The target is chorismate mutase from an unclassified Streptomyces.

Target sequence: MNHTDASELEEQQAVVDDLDRAIAALVQQRSAAARQLGKLRGARGVPRSELARENGTLLHYRTELGPLGNRLGLLLLEMARDASRE

Starting antibody Fv, numbered sequentially along each chain: VH: EVQLVESGGGLVQPGGSLRLSCAASGFDINYAPSHWVRQAPGKGLEWVASISAGIGTTSYADSVKGRFTISADTSKNTAYLQMNSLRAEDTAVYYCARQPPVTLENIFPRIAYWGQGTLVTVSS VL: DIQMTQSPSSLSASVGDRVTITCRASQSISRALAWYQQKPGKAPKLLIYSASRLESGVPSRFSGSRSGTDFTLTISSLQPEDFATYYCQQDYSYPSTFGQGTKVEIK

Predicted starting complex, target first:
Amino acid sequence: MNHTDASELEEQQAVVDDLDRAIAALVQQRSAAARQLGKLRGARGVPRSELARENGTLLHYRTELGPLGNRLGLLLLEMARDASRE
Amino acid sequence: EVQLVESGGGLVQPGGSLRLSCAASGFDINYAPSHWVRQAPGKGLEWVASISAGIGTTSYADSVKGRFTISADTSKNTAYLQMNSLRAEDTAVYYCARQPPVTLENIFPRIAYWGQGTLVTVSS
Amino acid sequence: DIQMTQSPSSLSASVGDRVTITCRASQSISRALAWYQQKPGKAPKLLIYSASRLESGVPSRFSGSRSGTDFTLTISSLQPEDFATYYCQQDYSYPSTFGQGTKVEIK
Repeated sequence: MNHTDASELEEQQAVVDDLDRAIAALVQQRSAAARQLGKLRGARGVPRSELARENGTLLHYRTELGPLGNRLGLLLLEMARDASRE
Repeated sequence: EVQLVESGGGLVQPGGSLRLSCAASGFDINYAPSHWVRQAPGKGLEWVASISAGIGTTSYADSVKGRFTISADTSKNTAYLQMNSLRAEDTAVYYCARQPPVTLENIFPRIAYWGQGTLVTVSS
Repeated sequence: DIQMTQSPSSLSASVGDRVTITCRASQSISRALAWYQQKPGKAPKLLIYSASRLESGVPSRFSGSRSGTDFTLTISSLQPEDFATYYCQQDYSYPSTFGQGTKVEIK
């Protein structure tokens, strides 16, 4: 591989790395928003359908990302539940 | 518009404890990590600890692990650094620093907000 | 741990000069490199993030670049308010680490 090809690969790797950093930041923000939503609903006494809400989230990710999106959605729901202990 | 105000610094003897606070205003920092960074007199910057309230994770520099605890009170938009078993080498100005949340206009994380710092002096 | 080797440790320059400061990471940090300016008694101020992105409100005379693990901060025409100490920081992995700093002094 010549130097020009190596530089092109390095630049494309950096693009992927930038997206990975952004995805991690968005996952953190999603968990915080989900916790805040739960607090607001509890404070208002509004009934929460956890199961129906969670199914809607899974459907969204499956629709956008296919079958692996369902697995990603489950992980995101798990992360938000673990953080909600605070 | 965004402000970070540290407090809680002071003079303390070795082995003592202090609790630093970092009150934020101007945006909800609950959605992005908070950091403590210190600077010993005449020296460079040293990262101390970080908390990601969104995931519930914390990280510490080896030099403070087991002695310092970072926490956040999201209802007060405030981060804390509990410092126990203080040593002379912990003497520094302690800054809190925060990342604004990423947005559709800027998806790149950055540590853009810094407080004025609070001085901790550990001396006999 | 990732070490950031910053150079030079100090430099003397005149208003109008082009100033270049470098940092080298001991291993790949991709583009996760920030540059800060610090004046005596003040908090650090973010200038550049993600190696080359200019923070809002920072003058366009500041720029950053990356070649592999070598990073450069450039001030194209030094102004009186630019005499300060400059730090690089990697935020790719914990522990996050800073370079040792570069003091830019008036000649």

All structures and outcomes described here were computed predictions, not experimental measurements.

The first design combined heavy p.Tyr31Phe with light p.Ser30Lys/p.Arg31Ile. Heavy Tyr31 had rested on target Gln29, Ala32 and Ala33. Light Ser30 had hydrogen-bonded to target Asp17, while light Arg31 had touched target Ala14 and formed a salt bridge with Asp18. Predicted recognition of the target was poorer, so the starting antibody remained the parent, the best design so far. No reliable pose emerged. Losing the polar contacts may have mattered, but no single substitution could be blamed.

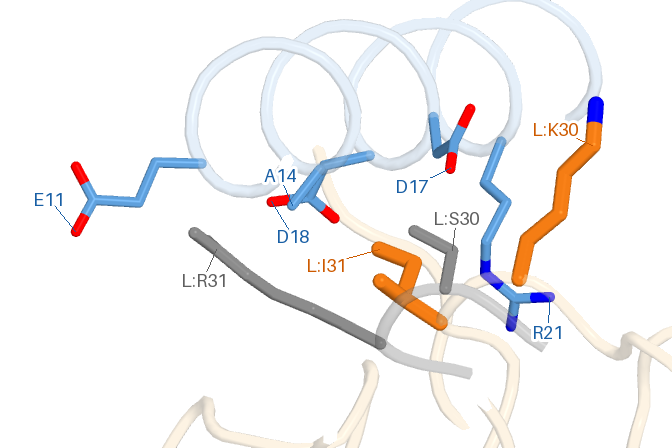
Light p.Ser30Lys/p.Arg31Ile near target Ala14, Asp17 and Asp18, with old side chains gray, new ones orange and target residues blue. Only one of the repeated predictions is pictured each time, with dashes for its possible hydrogen bonds; the text follows the consensus of the predictions, so the two can differ.

Next, heavy p.Pro33Glu and light p.Ser30Ile replaced a proline that grazed target Gln28 and the serine bonded to target Asp17. The pair was computed to destabilize binding and was dropped. The complex could not be placed with confidence, although isoleucine's lack of a hydroxyl offered one possible explanation.

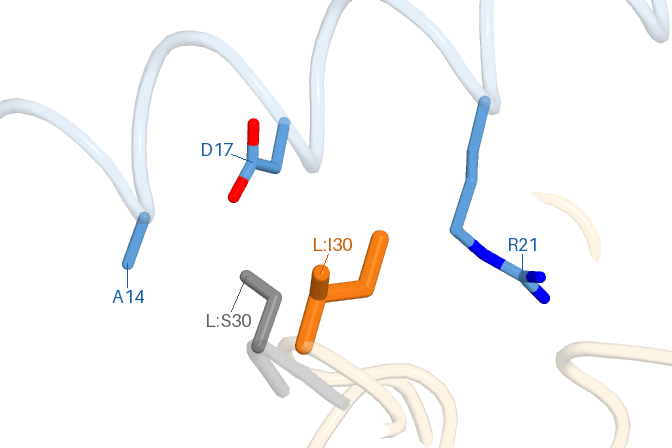
Light p.Ser30Ile beside target Ala14, Asp17 and Arg21.

Heavy p.Gly54Phe changed a glycine whose backbone hydrogen-bonded to target Ser31. It left the antibody a weaker predicted binder and was discarded. The pose was again uncertain; perhaps the ring was too bulky where the loop approached the helix.

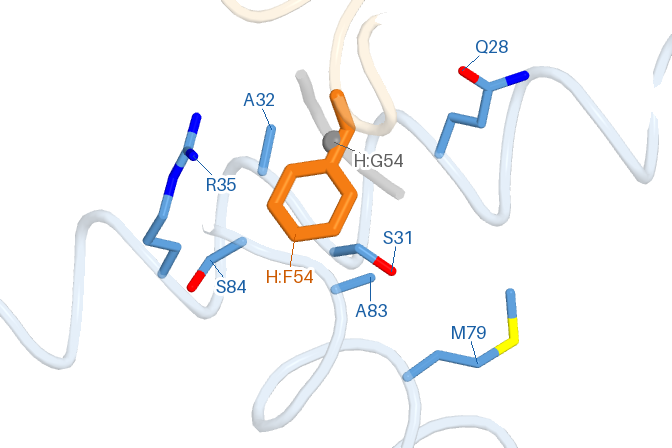
Heavy p.Gly54Phe among target Gln28, Ser31, Arg35 and Ala83.

Heavy p.Gly54Pro altered the same glycine facing target Ser31. The antibody was expected to bind about as tightly, and the parent stayed. Proline lay against target Gln28, Ser31, Ala32 and Ala83, and heavy Ile55 gained a backbone hydrogen bond to target Gln28. A compact residue apparently fitted, its contacts perhaps offsetting the lost bond to Ser31.

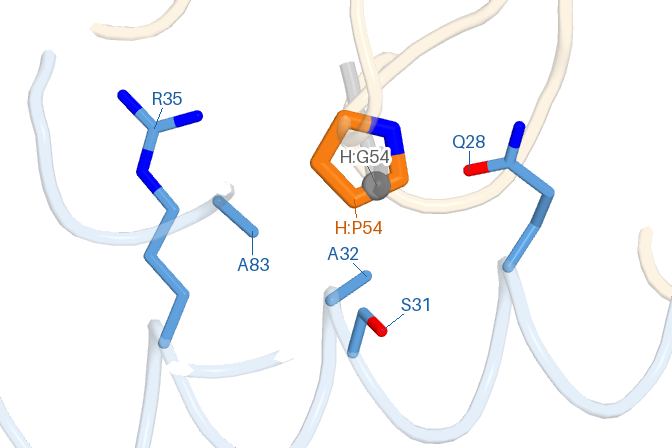
Heavy p.Gly54Pro with target Gln28, Ser31, Ala32 and Ala83.

Heavy p.Gly56Tyr added a side chain where glycine had made no lasting target contact. In the prediction it looked like a better binder than the parent, and it was carried forward. Tyrosine both leaned on target Arg35 and hydrogen-bonded to it, suggesting that a flat ring with a polar tip suited this arginine.

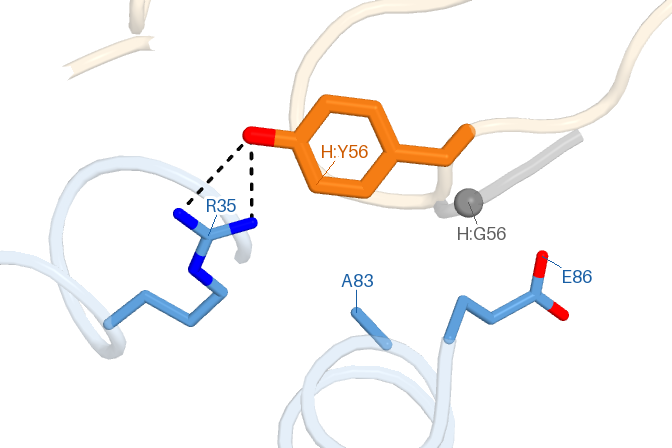
Heavy p.Gly56Tyr near target Arg35, Ala83 and Glu86.

Heavy p.Ile55Leu reshaped a side chain that lay against target Gln28. It seemed binding-neutral in the model and was not kept. Leucine touched target Ser31 instead, while heavy Tyr56 lost its hydrogen bond to target Arg35, so any gain may have been cancelled.

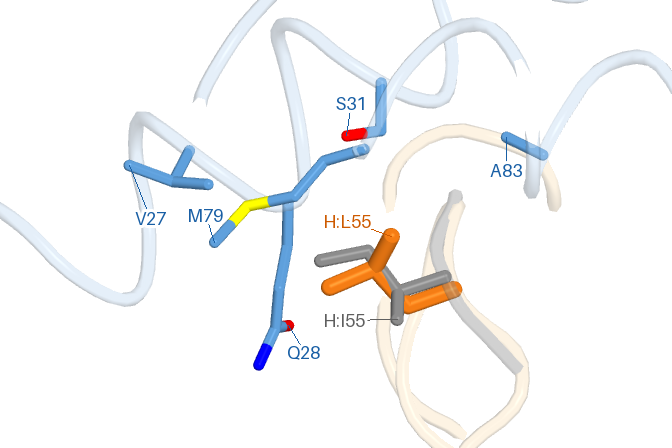
Heavy p.Ile55Leu beside target Gln28, Ser31 and Met79.

Heavy p.Pro109Leu replaced a proline that only brushed target Arg21 and Ala25. Modelled recognition was better, and this design became the parent. Leucine settled against target Arg21, probably exploiting the nonpolar stretch of the arginine side chain.

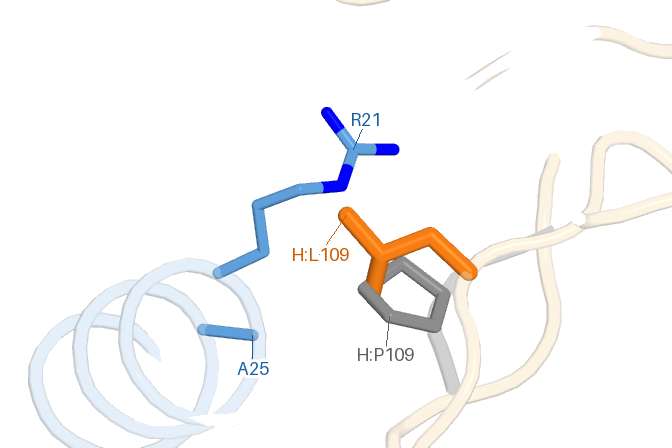
Heavy p.Pro109Leu facing target Arg21 and Ala25.

Heavy p.Gly54Asp/p.Ile55Phe changed the glycine, which now made a backbone hydrogen bond to target Arg35, and the isoleucine on target Gln28. The computed verdict was neutral for binding, and neither substitution was retained. Aspartate kept the backbone bond and touched target Gln28, Ser31 and Ala83. Phenylalanine lay on target Arg35, while heavy Tyr56 shifted its packing from that arginine to target Asp82. Contacts seemed to have been redistributed without net benefit.

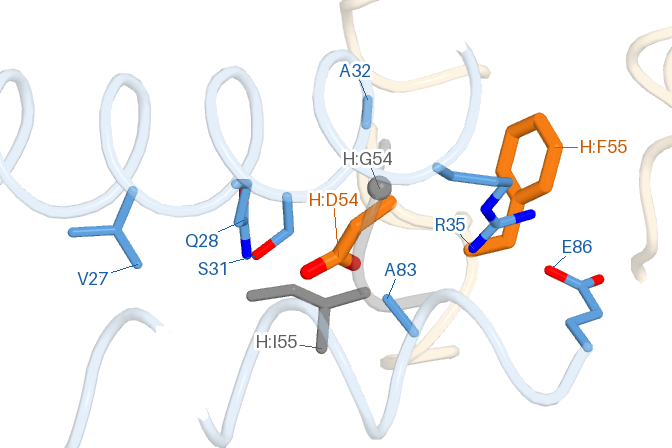
Heavy p.Gly54Asp/p.Ile55Phe among target Gln28, Ser31, Arg35 and Ala83.

Heavy p.Ile55Leu/p.Gln99Glu revisited the isoleucine on target Gln28, together with a glutamine lacking any stable target contact. The pair made a stronger predicted binder, and both were kept. Leucine contacted target Gln28 and Met79. Gln28 also gained hydrogen bonds with heavy Ser52 and the backbone at heavy Gly54 and Leu55, while heavy Ala53 gained a backbone bond to target Arg35. Heavy Glu99 made no steady contact. Since leucine alone had been neutral in an earlier parent, the gain may have depended on an indirect effect of heavy Glu99 or Leu109.

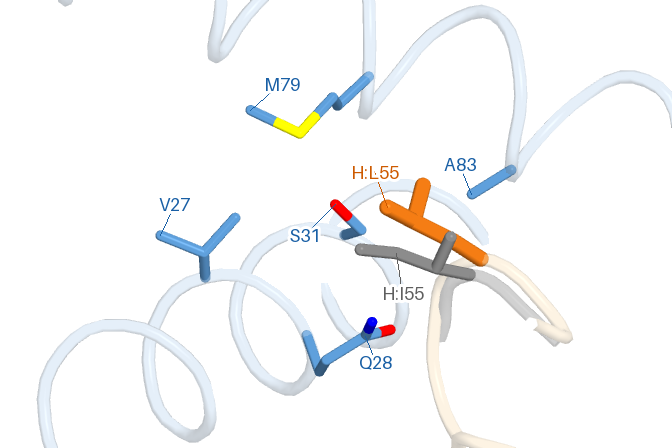
Heavy p.Ile55Leu with target Gln28, Ser31 and Met79.

Light p.Ser30Met exchanged the serine that nestled against target Asp17 and hydrogen-bonded to it. The antibody was expected to bind far less tightly, and the parent stood. Methionine touched target Gln13 and Asp17 but made no hydrogen bond. Consistent with the earlier designs carrying lysine or isoleucine here, this suggested a preference for a small hydroxyl-bearing residue.

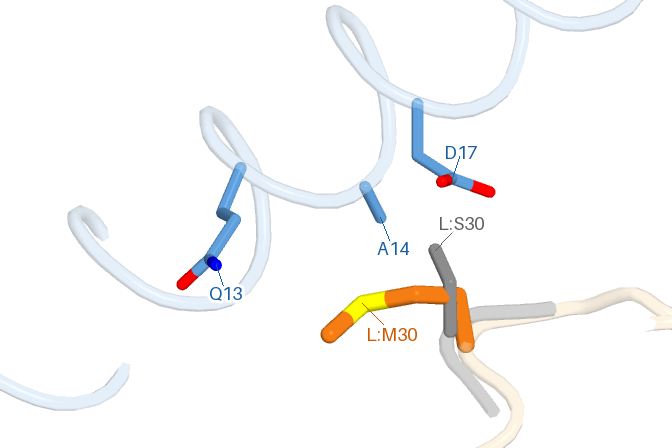
Light p.Ser30Met near target Gln13, Ala14 and Asp17.

Heavy p.Tyr56Phe/p.Phe108Trp/p.Leu109Val altered residues contacting target Arg35, Asp18 and Arg21, respectively. As modelled, it looked like a much worse binder than the parent and was set aside. Phenylalanine stayed on target Arg35 without the hydrogen bond, and valine lost steady contact. Tryptophan touched target Asp18 and Ala22, and heavy Tyr31 gained contact with target Gln29. The losses plausibly outweighed these additions, though the individual effects were not separated.

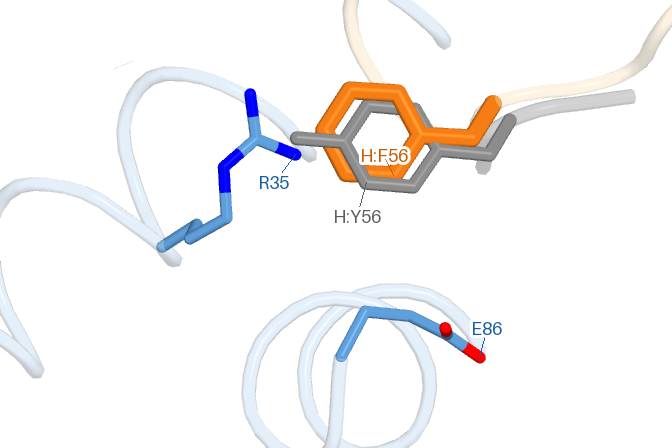
Heavy p.Tyr56Phe beside target Arg35 and Glu86.

Heavy p.Leu109Asp put a negative charge where leucine lay against target Arg21. It seemed to hurt predicted binding badly and was rejected. Aspartate formed a salt bridge with Arg21, and heavy Leu55 and Val102 picked up contacts with target Ser31 and Ala25, respectively. However, heavy Ser52 and Gly54 lost their hydrogen bonds to target Gln28, as did heavy Ala53 to target Arg35. Charge pairing apparently could not replace those bonds and the nonpolar packing.

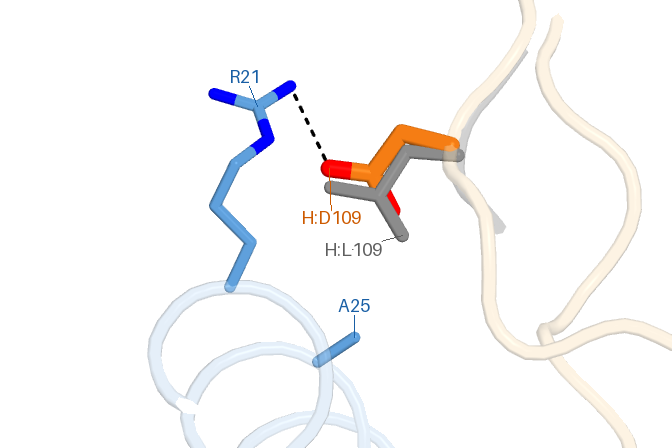
Heavy p.Leu109Asp facing target Arg21 and Ala25.

Heavy p.Ile29Thr/p.Ala32Gly came with light p.Ser96Tyr, all at positions without persistent target contact. Predicted recognition was better, and all three were carried forward. None of the new residues steadily touched the target either, but heavy Tyr31 and Pro101 gained packing against target Gln29, and light Asp91 formed a salt bridge with target Arg21. The loops may have settled differently, although the contacts did not reveal which substitution was responsible.

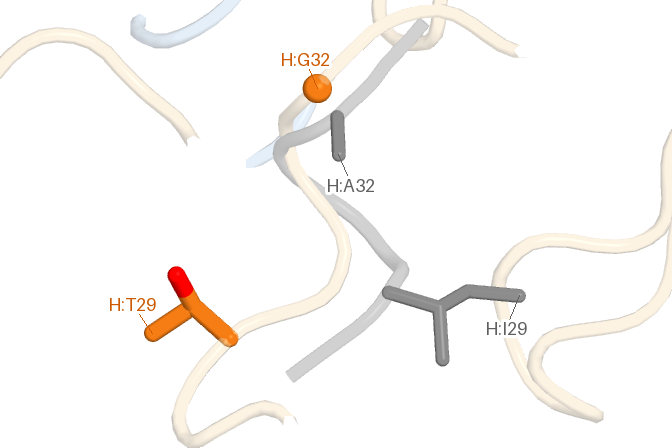
Heavy p.Ile29Thr/p.Ala32Gly, with the old binder laid onto the new pose and no target residue near enough to draw.

Heavy p.Leu109Gln swapped the leucine on target Arg21 for a polar residue of similar size. It was computed to be strongly destabilizing for binding, so leucine stayed. Glutamine held no stable contact, heavy Pro101 left target Gln29, and heavy Arg110 came close to the likewise positive target Arg21. Alongside proline, valine and aspartate, this pointed to a need for both reach and nonpolar character.

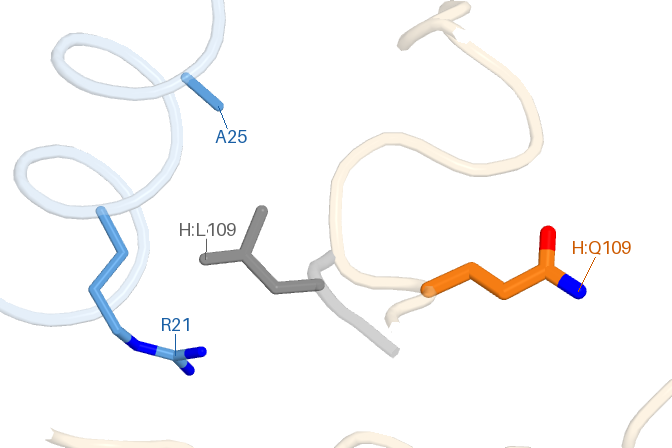
Heavy p.Leu109Gln near target Arg21 and Ala25.

Light p.Ala32Leu enlarged a residue that only skimmed target Arg21. It left a weaker predicted binder and was not adopted. Leucine pressed against Arg21, and light Tyr92 gained a backbone hydrogen bond to it, but light Asp91 lost its salt bridge and heavy Ile107 lost contact with target Ala22. The added bulk probably disturbed the arrangement around the arginine.

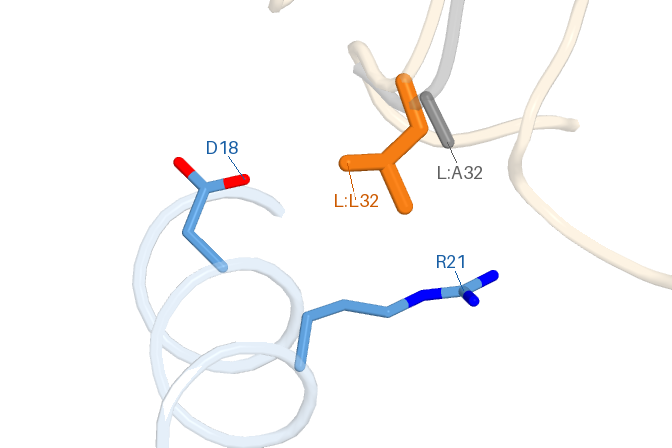
Light p.Ala32Leu beside target Asp18 and Arg21.

The best design overall carried heavy p.Ile29Thr/p.Ala32Gly/p.Ile55Leu/p.Gly56Tyr/p.Gln99Glu/p.Pro109Leu and light p.Ser96Tyr. It was predicted to be a far better binder than the starting antibody, with moderate confidence in its modelled interface.

Final sequence: VH: EVQLVESGGGLVQPGGSLRLSCAASGFDTNYGPSHWVRQAPGKGLEWVASISAGLYTTSYADSVKGRFTISADTSKNTAYLQMNSLRAEDTAVYYCAREPPVTLENIFLRIAYWGQGTLVTVSS VL: DIQMTQSPSSLSASVGDRVTITCRASQSISRALAWYQQKPGKAPKLLIYSASRLESGVPSRFSGSRSGTDFTLTISSLQPEDFATYYCQQDYSYPYTFGQGTKVEIK

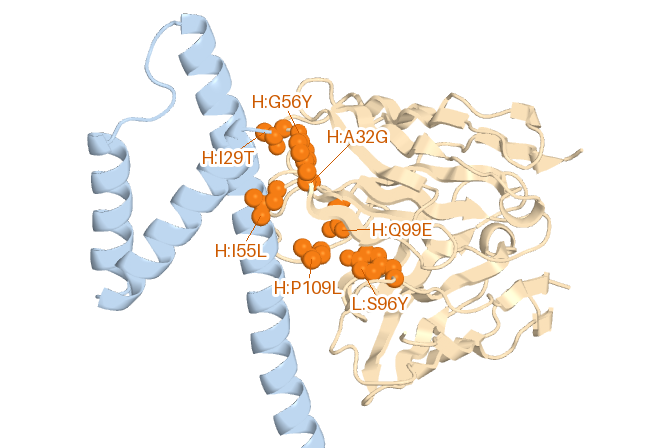
The whole final complex, with the target pale blue, the binder pale orange and side chains that differ from the start as orange spheres.

Against this helical surface, the predictions favored close packing supported by polar bonds. Target Arg21 was best served by nonpolar leucine at heavy 109, with light Asp91 supplying the opposite charge. Target Arg35 suited tyrosine at heavy 56, while heavy residues 52 to 55 hydrogen-bonded to target Gln28 and Arg35, largely through the backbone. Target Asp17 and Asp18 were matched by small, polar light Ser30 and positive light Arg31. Heavy Tyr31, Pro101, Val102, Ile107 and Phe108 provided aromatic and aliphatic packing along the helix. The predictions disfavored a bulky aromatic ring at heavy 54, shorter or polar replacements for heavy Leu109, and larger side chains at light 30 or 32, even when some of these made new contacts.